The target is a SAM domain-containing protein from Eumalacostraca.

Target sequence: MTMTLGVEAAQAPKTKGKLTRPKPCYLWSTADVQKWFKRHCSEYFQLYSHLLIHHDITGKALVRMTEGTLIRLGITHPEHLEAIWREILKLRLKADIQEMKEIEMSSRI

Starting nanobody (VHH), numbered sequentially along the chain: EVQLVESGGGLVQPGGSLRLSCAASGFTSPDHTMGWFRQAPGQEREFVALIAWEVPISDYEDSAKGRFTISRDNAKNTVYLQMNSLKPEDTGVYFCAARERHRGDDKYKNYWGQGTQVTVSS

A model of the two together, with the target as the first chain:
């Protein structure tokens, strides 16, 4: 598995012949999480990105979060919480897709 | 033990529609996702669509977007795939898939149904 920290960040046009397997989110550093947050929760980045840095939130921690965890971090505005929580759920879903694809590849052809 | 039972496959002309169903039982964790993969003859199994349990958040393979809709009925533990505007390249065996996260560790289990054939012939 070939991963580059934050360079997949460009999320630039995927190179089809160069493996379309971006770095799994559970391997993301705090810097990777910041880039994700800025891209997908841009409206809330200025307000809340410092909470993720302060609490050393990695990708592994991010995919394990619950709505209650976000509240405990200080994200309590109902609309902001809902929006950020939905992006985390989307991320978890993409992680599930990637894992199921990889297991099928390694167990079959 | 988790069991996934598919139904709804068949033969349809290009442009037609089919609705697949997958009834699930035996989950021990609410933290699971369900969806569909497909396999055409001589090809690897491909992702089609997946949907989360808690909130109806879903994702699709690019070729399915706009034509396929995944949904679920939590009371019946059943996931559906509405397939519209079917094309010959959609032909294949469609497998219900599930991924369950066990509490207390980061271990996941993947489950597969027996598959249901979808044939789109022109």
């Amino acid at each position: 598995m070939t991963m580059t920290l934050g360079v997949e960040a460009a999320q630039a046009p995927k190179t089809k012949g160069k493996l379309t397997r971006p770095k799994p989110c559970y391997l993301w550093s705090t810097a990777d999480v910041q880039k994700w947050f800025k891209r997908h929760c841009s409206e809330y980045f200025q307000l809340y990105s410092h909470l993720l840095i302060h609490h050393d939130i990695t990708g592994k921690a991010l995919v394990r979060m619950t709505e209650g965890t976000l509240i405990r971090l200080g994200i309590t505005h109902p609309e902001h919480l809902e929006a950020i929580w939905r992006e985390i759920l989307k991320l978890r879903l993409k992680a599930d897709i990637q894992e199921m694809k990889e297991i099928e590849m390694s167990s079959r052809i | 033990e988790v069991q996934l039972v598919e139904s709804g496959g068949g033969l349809v002309q290009p442009g037609g529609s089919l609705r697949l169903s997958c009834a699930a039982s035996g989950f021990t964790s609410p933290d699971h996702t369900m969806g569909w993969f497909r396999q055409a003859p001589g090809q690897e199994r491909e992702f089609v669509a997946l949907i989360a349990w808690e909130v109806p958040i879903s994702d699709y393979e690019d070729s399915a977007k706009g034509r396929f809709t995944i949904s679920r009925d939590n009371a019946k533990n059943t996931v559906y795939l509405q397939m519209n505007s079917l094309k010959p390249e959609d032909t294949g065996v469609y497998f219900c898939a599930a991924r369950e996260r066990h509490r207390g560790d980061d271990k996941y289990k993947n489950y597969w149904g027996q598959g249901t054939q979808v044939t789109v012939s022109s």

Every structure and outcome here is a computed prediction, not a laboratory measurement.

Variant 1, p.Arg99Lys in CDR3, ranks level with the starting design, which remains the parent sequence. Arg99 lies against target Asp96, Glu99 and Met100 and forms a salt bridge with Asp96. Lysine pairs with target Glu99 instead, while binder Trp112 loses contact with target Glu104. Either positive side chain appears to suit this acidic patch.

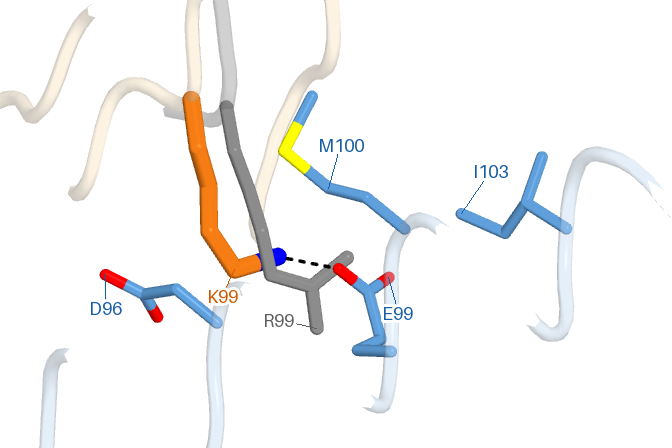
The p.Arg99Lys change, with the old side chain in gray, the new one in orange, and target Asp96, Glu99, Met100 and Ile103 in blue. In every panel, a dashed line is a polar contact in that particular model; the text goes by what most predictions agree on, which may be fewer bonds.

Variant 2 combines p.Asp106Gly and p.Tyr108Ala in CDR3 and leaves predicted affinity about the same. Glycine gives up the salt bridge to target Arg64, and alanine loses the tyrosine's faint contact with target Asp96. Binder Arg99 gains a salt bridge to target Glu99, which may compensate. Neither change is kept.

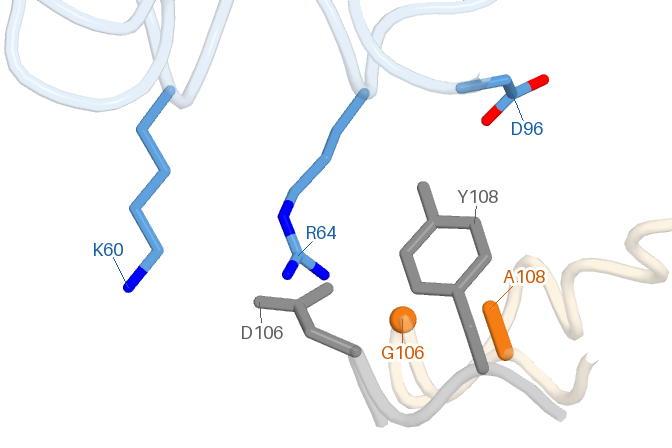
The p.Asp106Gly and p.Tyr108Ala changes with target Lys60, Arg64 and Asp96.

Variant 3, p.Ala97Val at the base of CDR3, is predicted to be neutral and is set aside. Valine rests against target Met100, which alanine only grazes, and binder Arg99 again pairs with target Glu99. However, binder Thr33 and Trp112 lose their hydrogen bonds to the target, so the effects may cancel.

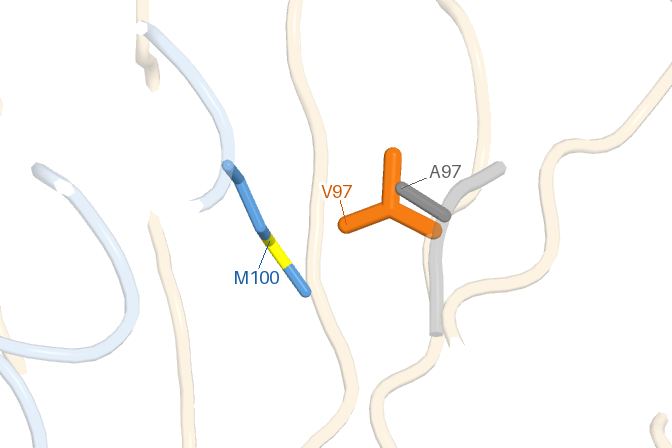
The p.Ala97Val change beside target Met100.

Variant 4 carries p.Arg101Ile in CDR3, with no appreciable effect on rank. Arg101 holds a positive charge near target Arg64 and Arg92. Isoleucine removes that charge but hardly reaches Arg64, suggesting that relief of repulsion is not enough by itself. The parent sequence stands.

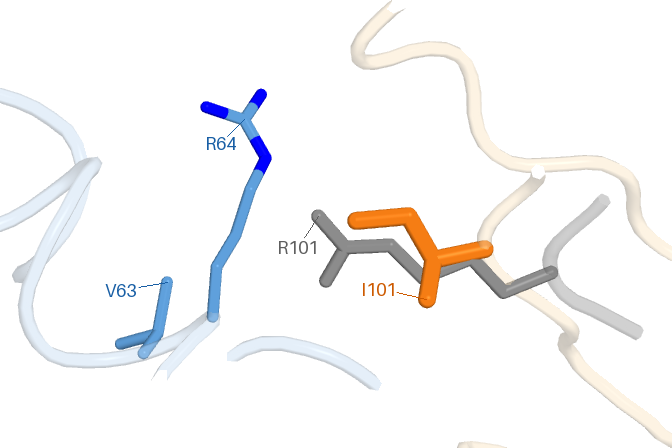
The p.Arg101Ile change with target Val63 and Arg64.

Variant 5, with p.Thr33Phe in CDR1 and p.Arg101Tyr in CDR3, is expected to reduce affinity and is dropped. In the parent sequence, Thr33 sits against target Leu93 and hydrogen-bonds to target Asp96. Phenylalanine cannot make that bond and may be too bulky. The variant cannot be placed reliably on the target, so its contacts are unknown, and this pair alone does not show which change is responsible.

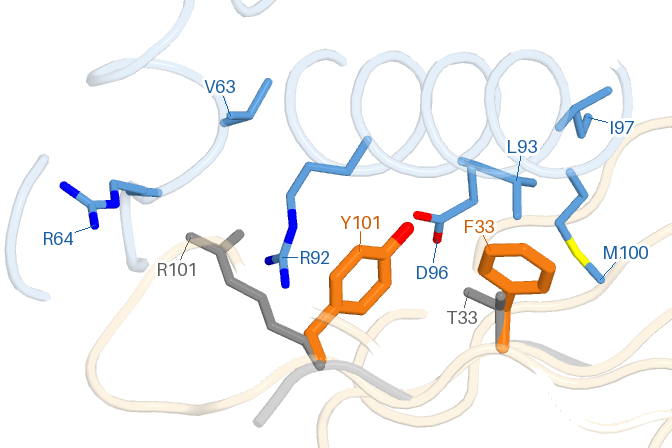
The p.Thr33Phe and p.Arg101Tyr changes laid onto the parent's pose, with target residues including Arg64, Arg92, Leu93 and Asp96.

Variant 6, p.Leu50Ile in CDR2, ranks alongside the parent sequence and is not retained. Isoleucine keeps leucine's contacts with target Leu93 and Ile97 but loses the one with Asp96, and nearby packing shifts a little. This hydrophobic surface seems to accept either shape.

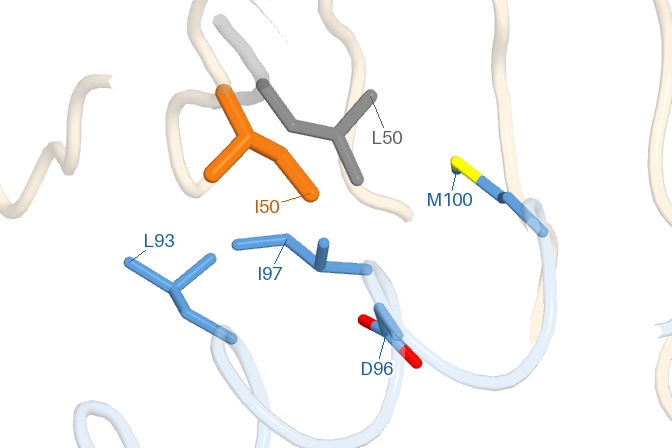
The p.Leu50Ile change with target Leu93, Asp96, Ile97 and Met100.

Variant 7 pairs p.Arg99Leu with p.Asp106Gly in CDR3, for a predicted loss. Leucine still lies against target Asp96, Glu99 and Met100, but cannot form a salt bridge, and glycine gives up the bridge to target Arg64. Since Gly106 is tolerated in variant 2 and Lys99 in variant 1, the missing charge at position 99 is a plausible cause, though it is not isolated. Both changes are discarded.

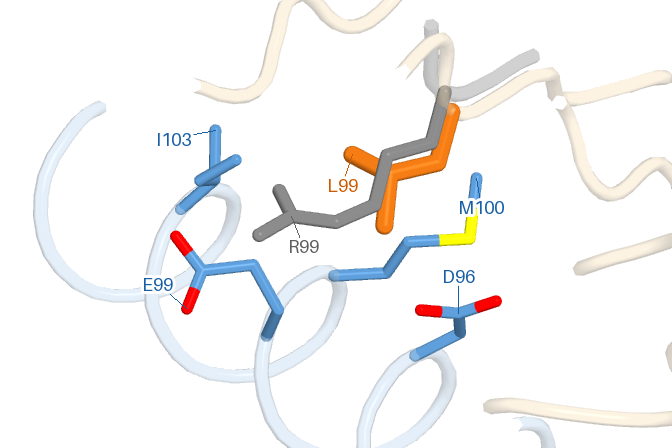
The p.Arg99Leu change with target Asp96, Glu99, Met100 and Ile103.

Variant 8, p.Val55Phe in CDR2, is expected to leave affinity essentially unchanged. Valine contacts target Leu89, and the larger ring also reaches target Trp85 and Arg86, while binder Trp112 loses its hydrogen bond to target Glu104. The contacts do not clearly explain why the added packing brings no benefit. Valine stays.

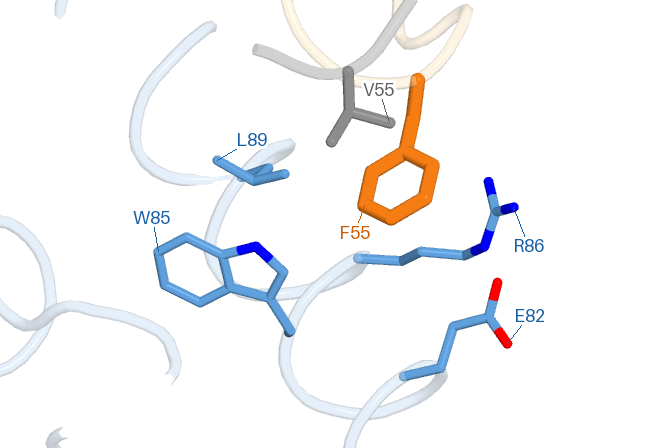
The p.Val55Phe change with target Glu82, Trp85, Arg86 and Leu89.

Variant 9, p.Arg101Tyr alone, is predicted to stabilize the complex and becomes the parent sequence. In place of a positive charge near target Arg64 and Arg92, a neutral ring now lies against Arg64. Binder Arg103 gains a hydrogen bond to the Arg64 backbone, although this brings like charges close. Binder Asp31 and Asp106 lose their salt bridges to target Arg92 and Arg64, respectively, and binder Leu50 leaves target Leu93. Given the neutral result with isoleucine, the benefit probably involves the ring's packing or the accompanying rearrangement. The result also points to Phe33 as the liability in variant 5.

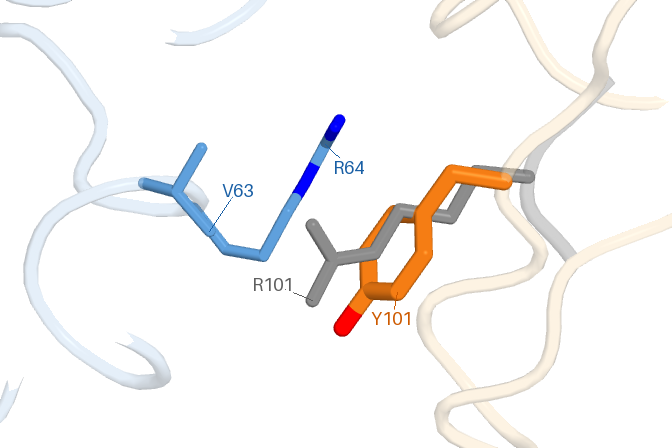
The p.Arg101Tyr change with target Val63 and Arg64.

Variant 10, p.Ile51Met in CDR2, ranks about equal to the new parent sequence and is not kept. Both side chains only brush target Leu93, so the position probably contributes little directly. Elsewhere, binder Leu50 regains contact with Leu93, and binder Asp106 loses a salt bridge that the parent makes to target Lys60.

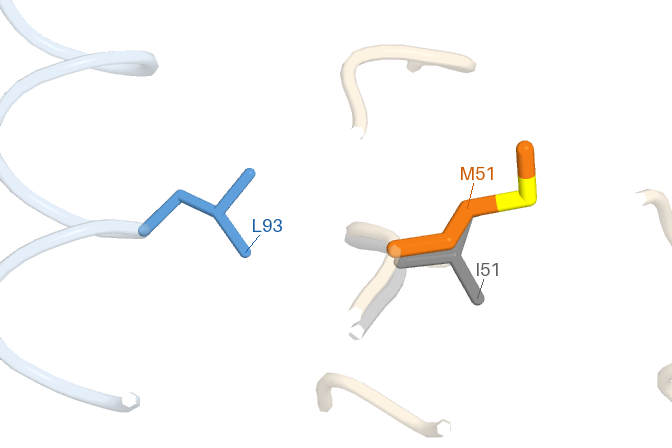
The p.Ile51Met change near target Leu93.

Variant 11, p.Ala52Met in CDR2, gives a predicted gain and is carried forward with Tyr101. Alanine scarcely reaches target Leu93, whereas methionine extends across Leu89, Arg92 and Leu93 of the target helix. A long, flexible, nonpolar side chain seems to fill available space here. That apparently outweighs the lost contacts of binder Thr33 with target Leu93 and of binder Ile57 with target Lys90.

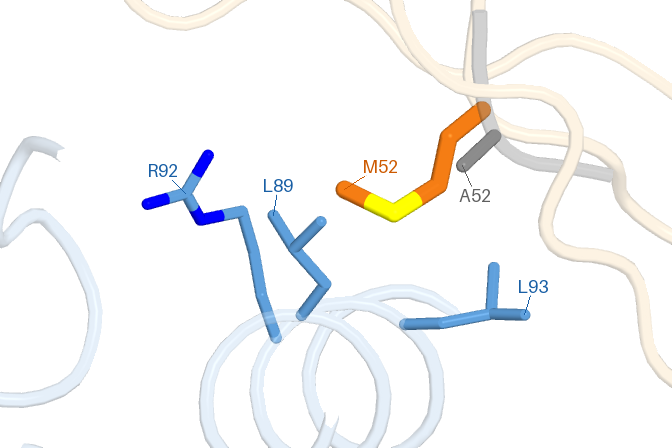
The p.Ala52Met change with target Leu89, Arg92 and Leu93.

Variant 12, p.Tyr108Pro in CDR3, ranks far lower and is rejected. Tyrosine makes only glancing contact with target Arg64 and Asp96, and proline still grazes Arg64, so direct contacts do not explain the size of the drop. Among other shifts, binder Met52 leaves target Arg92, binder Ala97 leaves target Met100, and binder Asp31 switches from target Arg64 to Arg92. Proline restricts the backbone and may disturb how the loop sits.

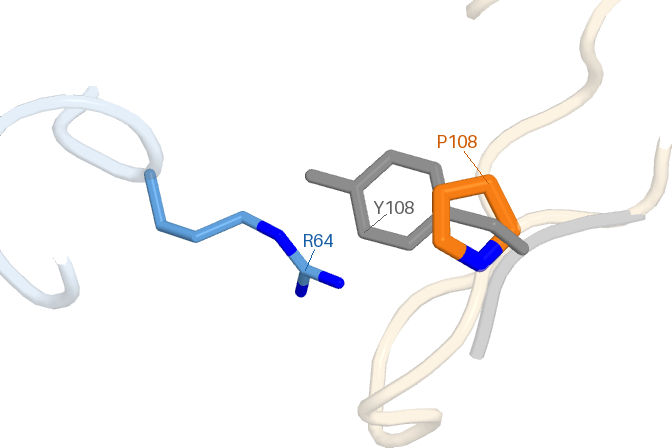
The p.Tyr108Pro change near target Arg64, with the parent binder laid onto the new pose.

Variant 13 combines p.Asp31Gln in CDR1 with p.Tyr108Pro and is predicted to be neutral. Glutamine replaces the salt bridge to target Arg64 with hydrogen bonds to the backbone of target Arg64 and Met65, and it lies against Arg64 and Arg92. The pose shifts, bringing Pro108 onto target Tyr26. Binder Glu54 pairs with target Arg92 and binder Tyr101 hydrogen-bonds to target Asp96, while binder Asp59 loses its bridge to target Lys94. Comparison with variant 12 suggests that Gln31 offsets the proline, perhaps through the altered pose, but its effect alone is unknown. Neither change is kept.

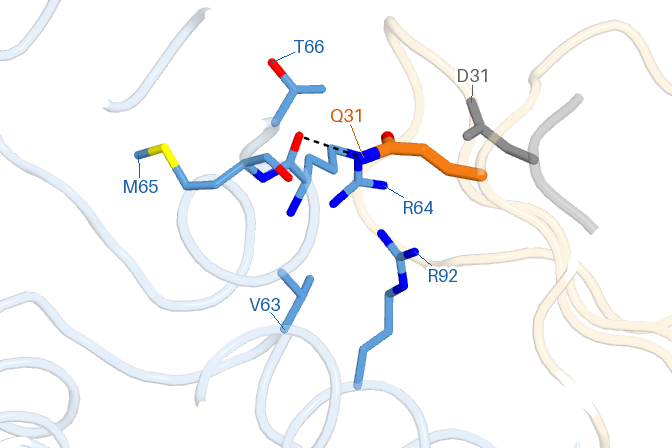
The p.Asp31Gln change with target Val63, Arg64, Met65, Thr66 and Arg92.

Variant 14, with p.Leu50Tyr and p.Val55Asn in CDR2, is expected to enhance affinity, and both changes enter the parent sequence. Leu50 contacts target Ile97 at this stage, whereas tyrosine spans target Leu93 and Ile97. Asparagine keeps valine's contact with target Leu89. Binder Thr33 and Ile57 also settle onto Leu93, and binder Asn110 reaches target Ile103, although binder Ile57, Asp59 and Ala97 lose some packing. Fuller coverage of the hydrophobic helix face may explain the result, but neither change is tested separately.

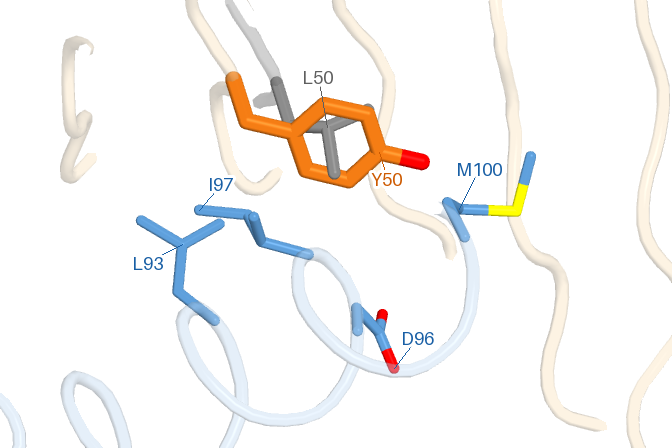
The p.Leu50Tyr change with target Leu93, Asp96, Ile97 and Met100.

Variant 15 applies p.Tyr108Pro to this parent sequence and is predicted to destabilize the complex greatly. Tyrosine skims target Val63, Arg64 and Asp96, while proline makes no lasting contact. Binder Asp31 again moves from target Arg64 to Arg92, and binder Arg103 loses its hydrogen bond to the Arg64 backbone, even as binder Tyr101 gains one to target Asp96. An indirect effect on CDR3 shape again seems plausible. Tyr108 stays.

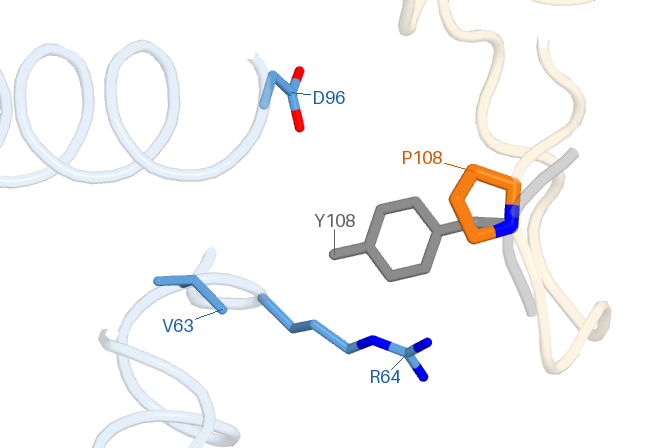
The p.Tyr108Pro change with target Val63, Arg64 and Asp96.

Variant 16, with p.Met52Tyr in CDR2 and p.Ala98Val in CDR3, ranks lower and is dropped. Tyrosine retains contact with target Leu89 and Arg92 and adds a hydrogen bond to Arg92, but neither it nor binder Ile57 now lies against target Leu93. Position 98 only grazes target Met100 with either side chain. Uncovering Leu93 may cost more than the hydrogen bond returns, though an effect of Val98 cannot be excluded.

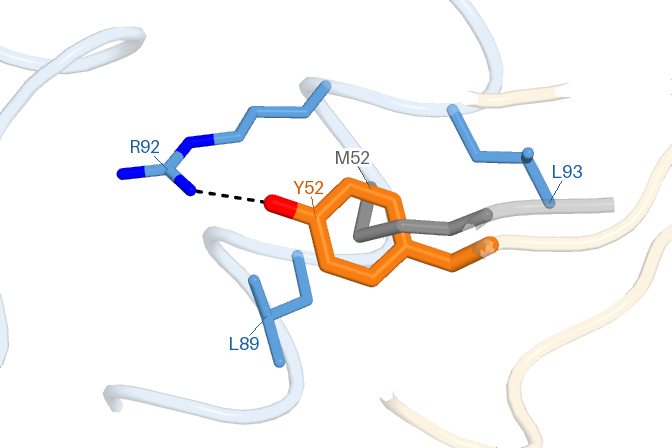
The p.Met52Tyr change with target Leu89, Arg92 and Leu93.

The best design of the series is variant 14, which carries p.Leu50Tyr, p.Ala52Met, p.Val55Asn and p.Arg101Tyr. It ranks far higher than the start, and its interface is predicted with confidence.

Final sequence: EVQLVESGGGLVQPGGSLRLSCAASGFTSPDHTMGWFRQAPGQEREFVAYIMWENPISDYEDSAKGRFTISRDNAKNTVYLQMNSLKPEDTGVYFCAAREYHRGDDKYKNYWGQGTQVTVSS

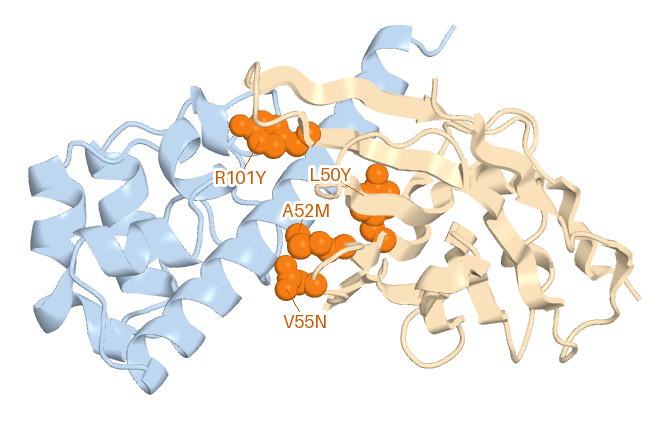
The whole final complex, with the target in pale blue, the binder in pale orange, and side chains that differ from the start as orange spheres.

The predictions favor a binder that covers the target's hydrophobic helical face at Leu89, Leu93, Ile97 and Met100. In CDR2, this means a long, flexible nonpolar residue such as Met52, supported by Ile57 and by Tyr50, which is favored together with Asn55. Binder framework residues Phe37, Phe47 and Trp112 continue the coverage around target Ile97, Met100 and Lys101.

Around that face, the predictions favor matching polar partners. These are a positive side chain at binder position 99 for target Asp96 or Glu99, and probably a small hydrogen-bonding residue such as Thr33 for target Asp96. Binder Asp59 and Arg45 form salt bridges with target Lys94 and Glu104, respectively, although neither is varied here. Beside target Arg64, tyrosine is favored at binder position 101, where isoleucine offers no advantage over arginine.

The predictions argue most strongly against proline at binder position 108, which is tolerated only alongside Gln31. Paired changes also suggest avoiding a bulky ring at 33, an uncharged residue at 99, and Tyr52 together with Val98. Extra contact alone, as with binder Phe55 or Val97, does not ensure a predicted gain.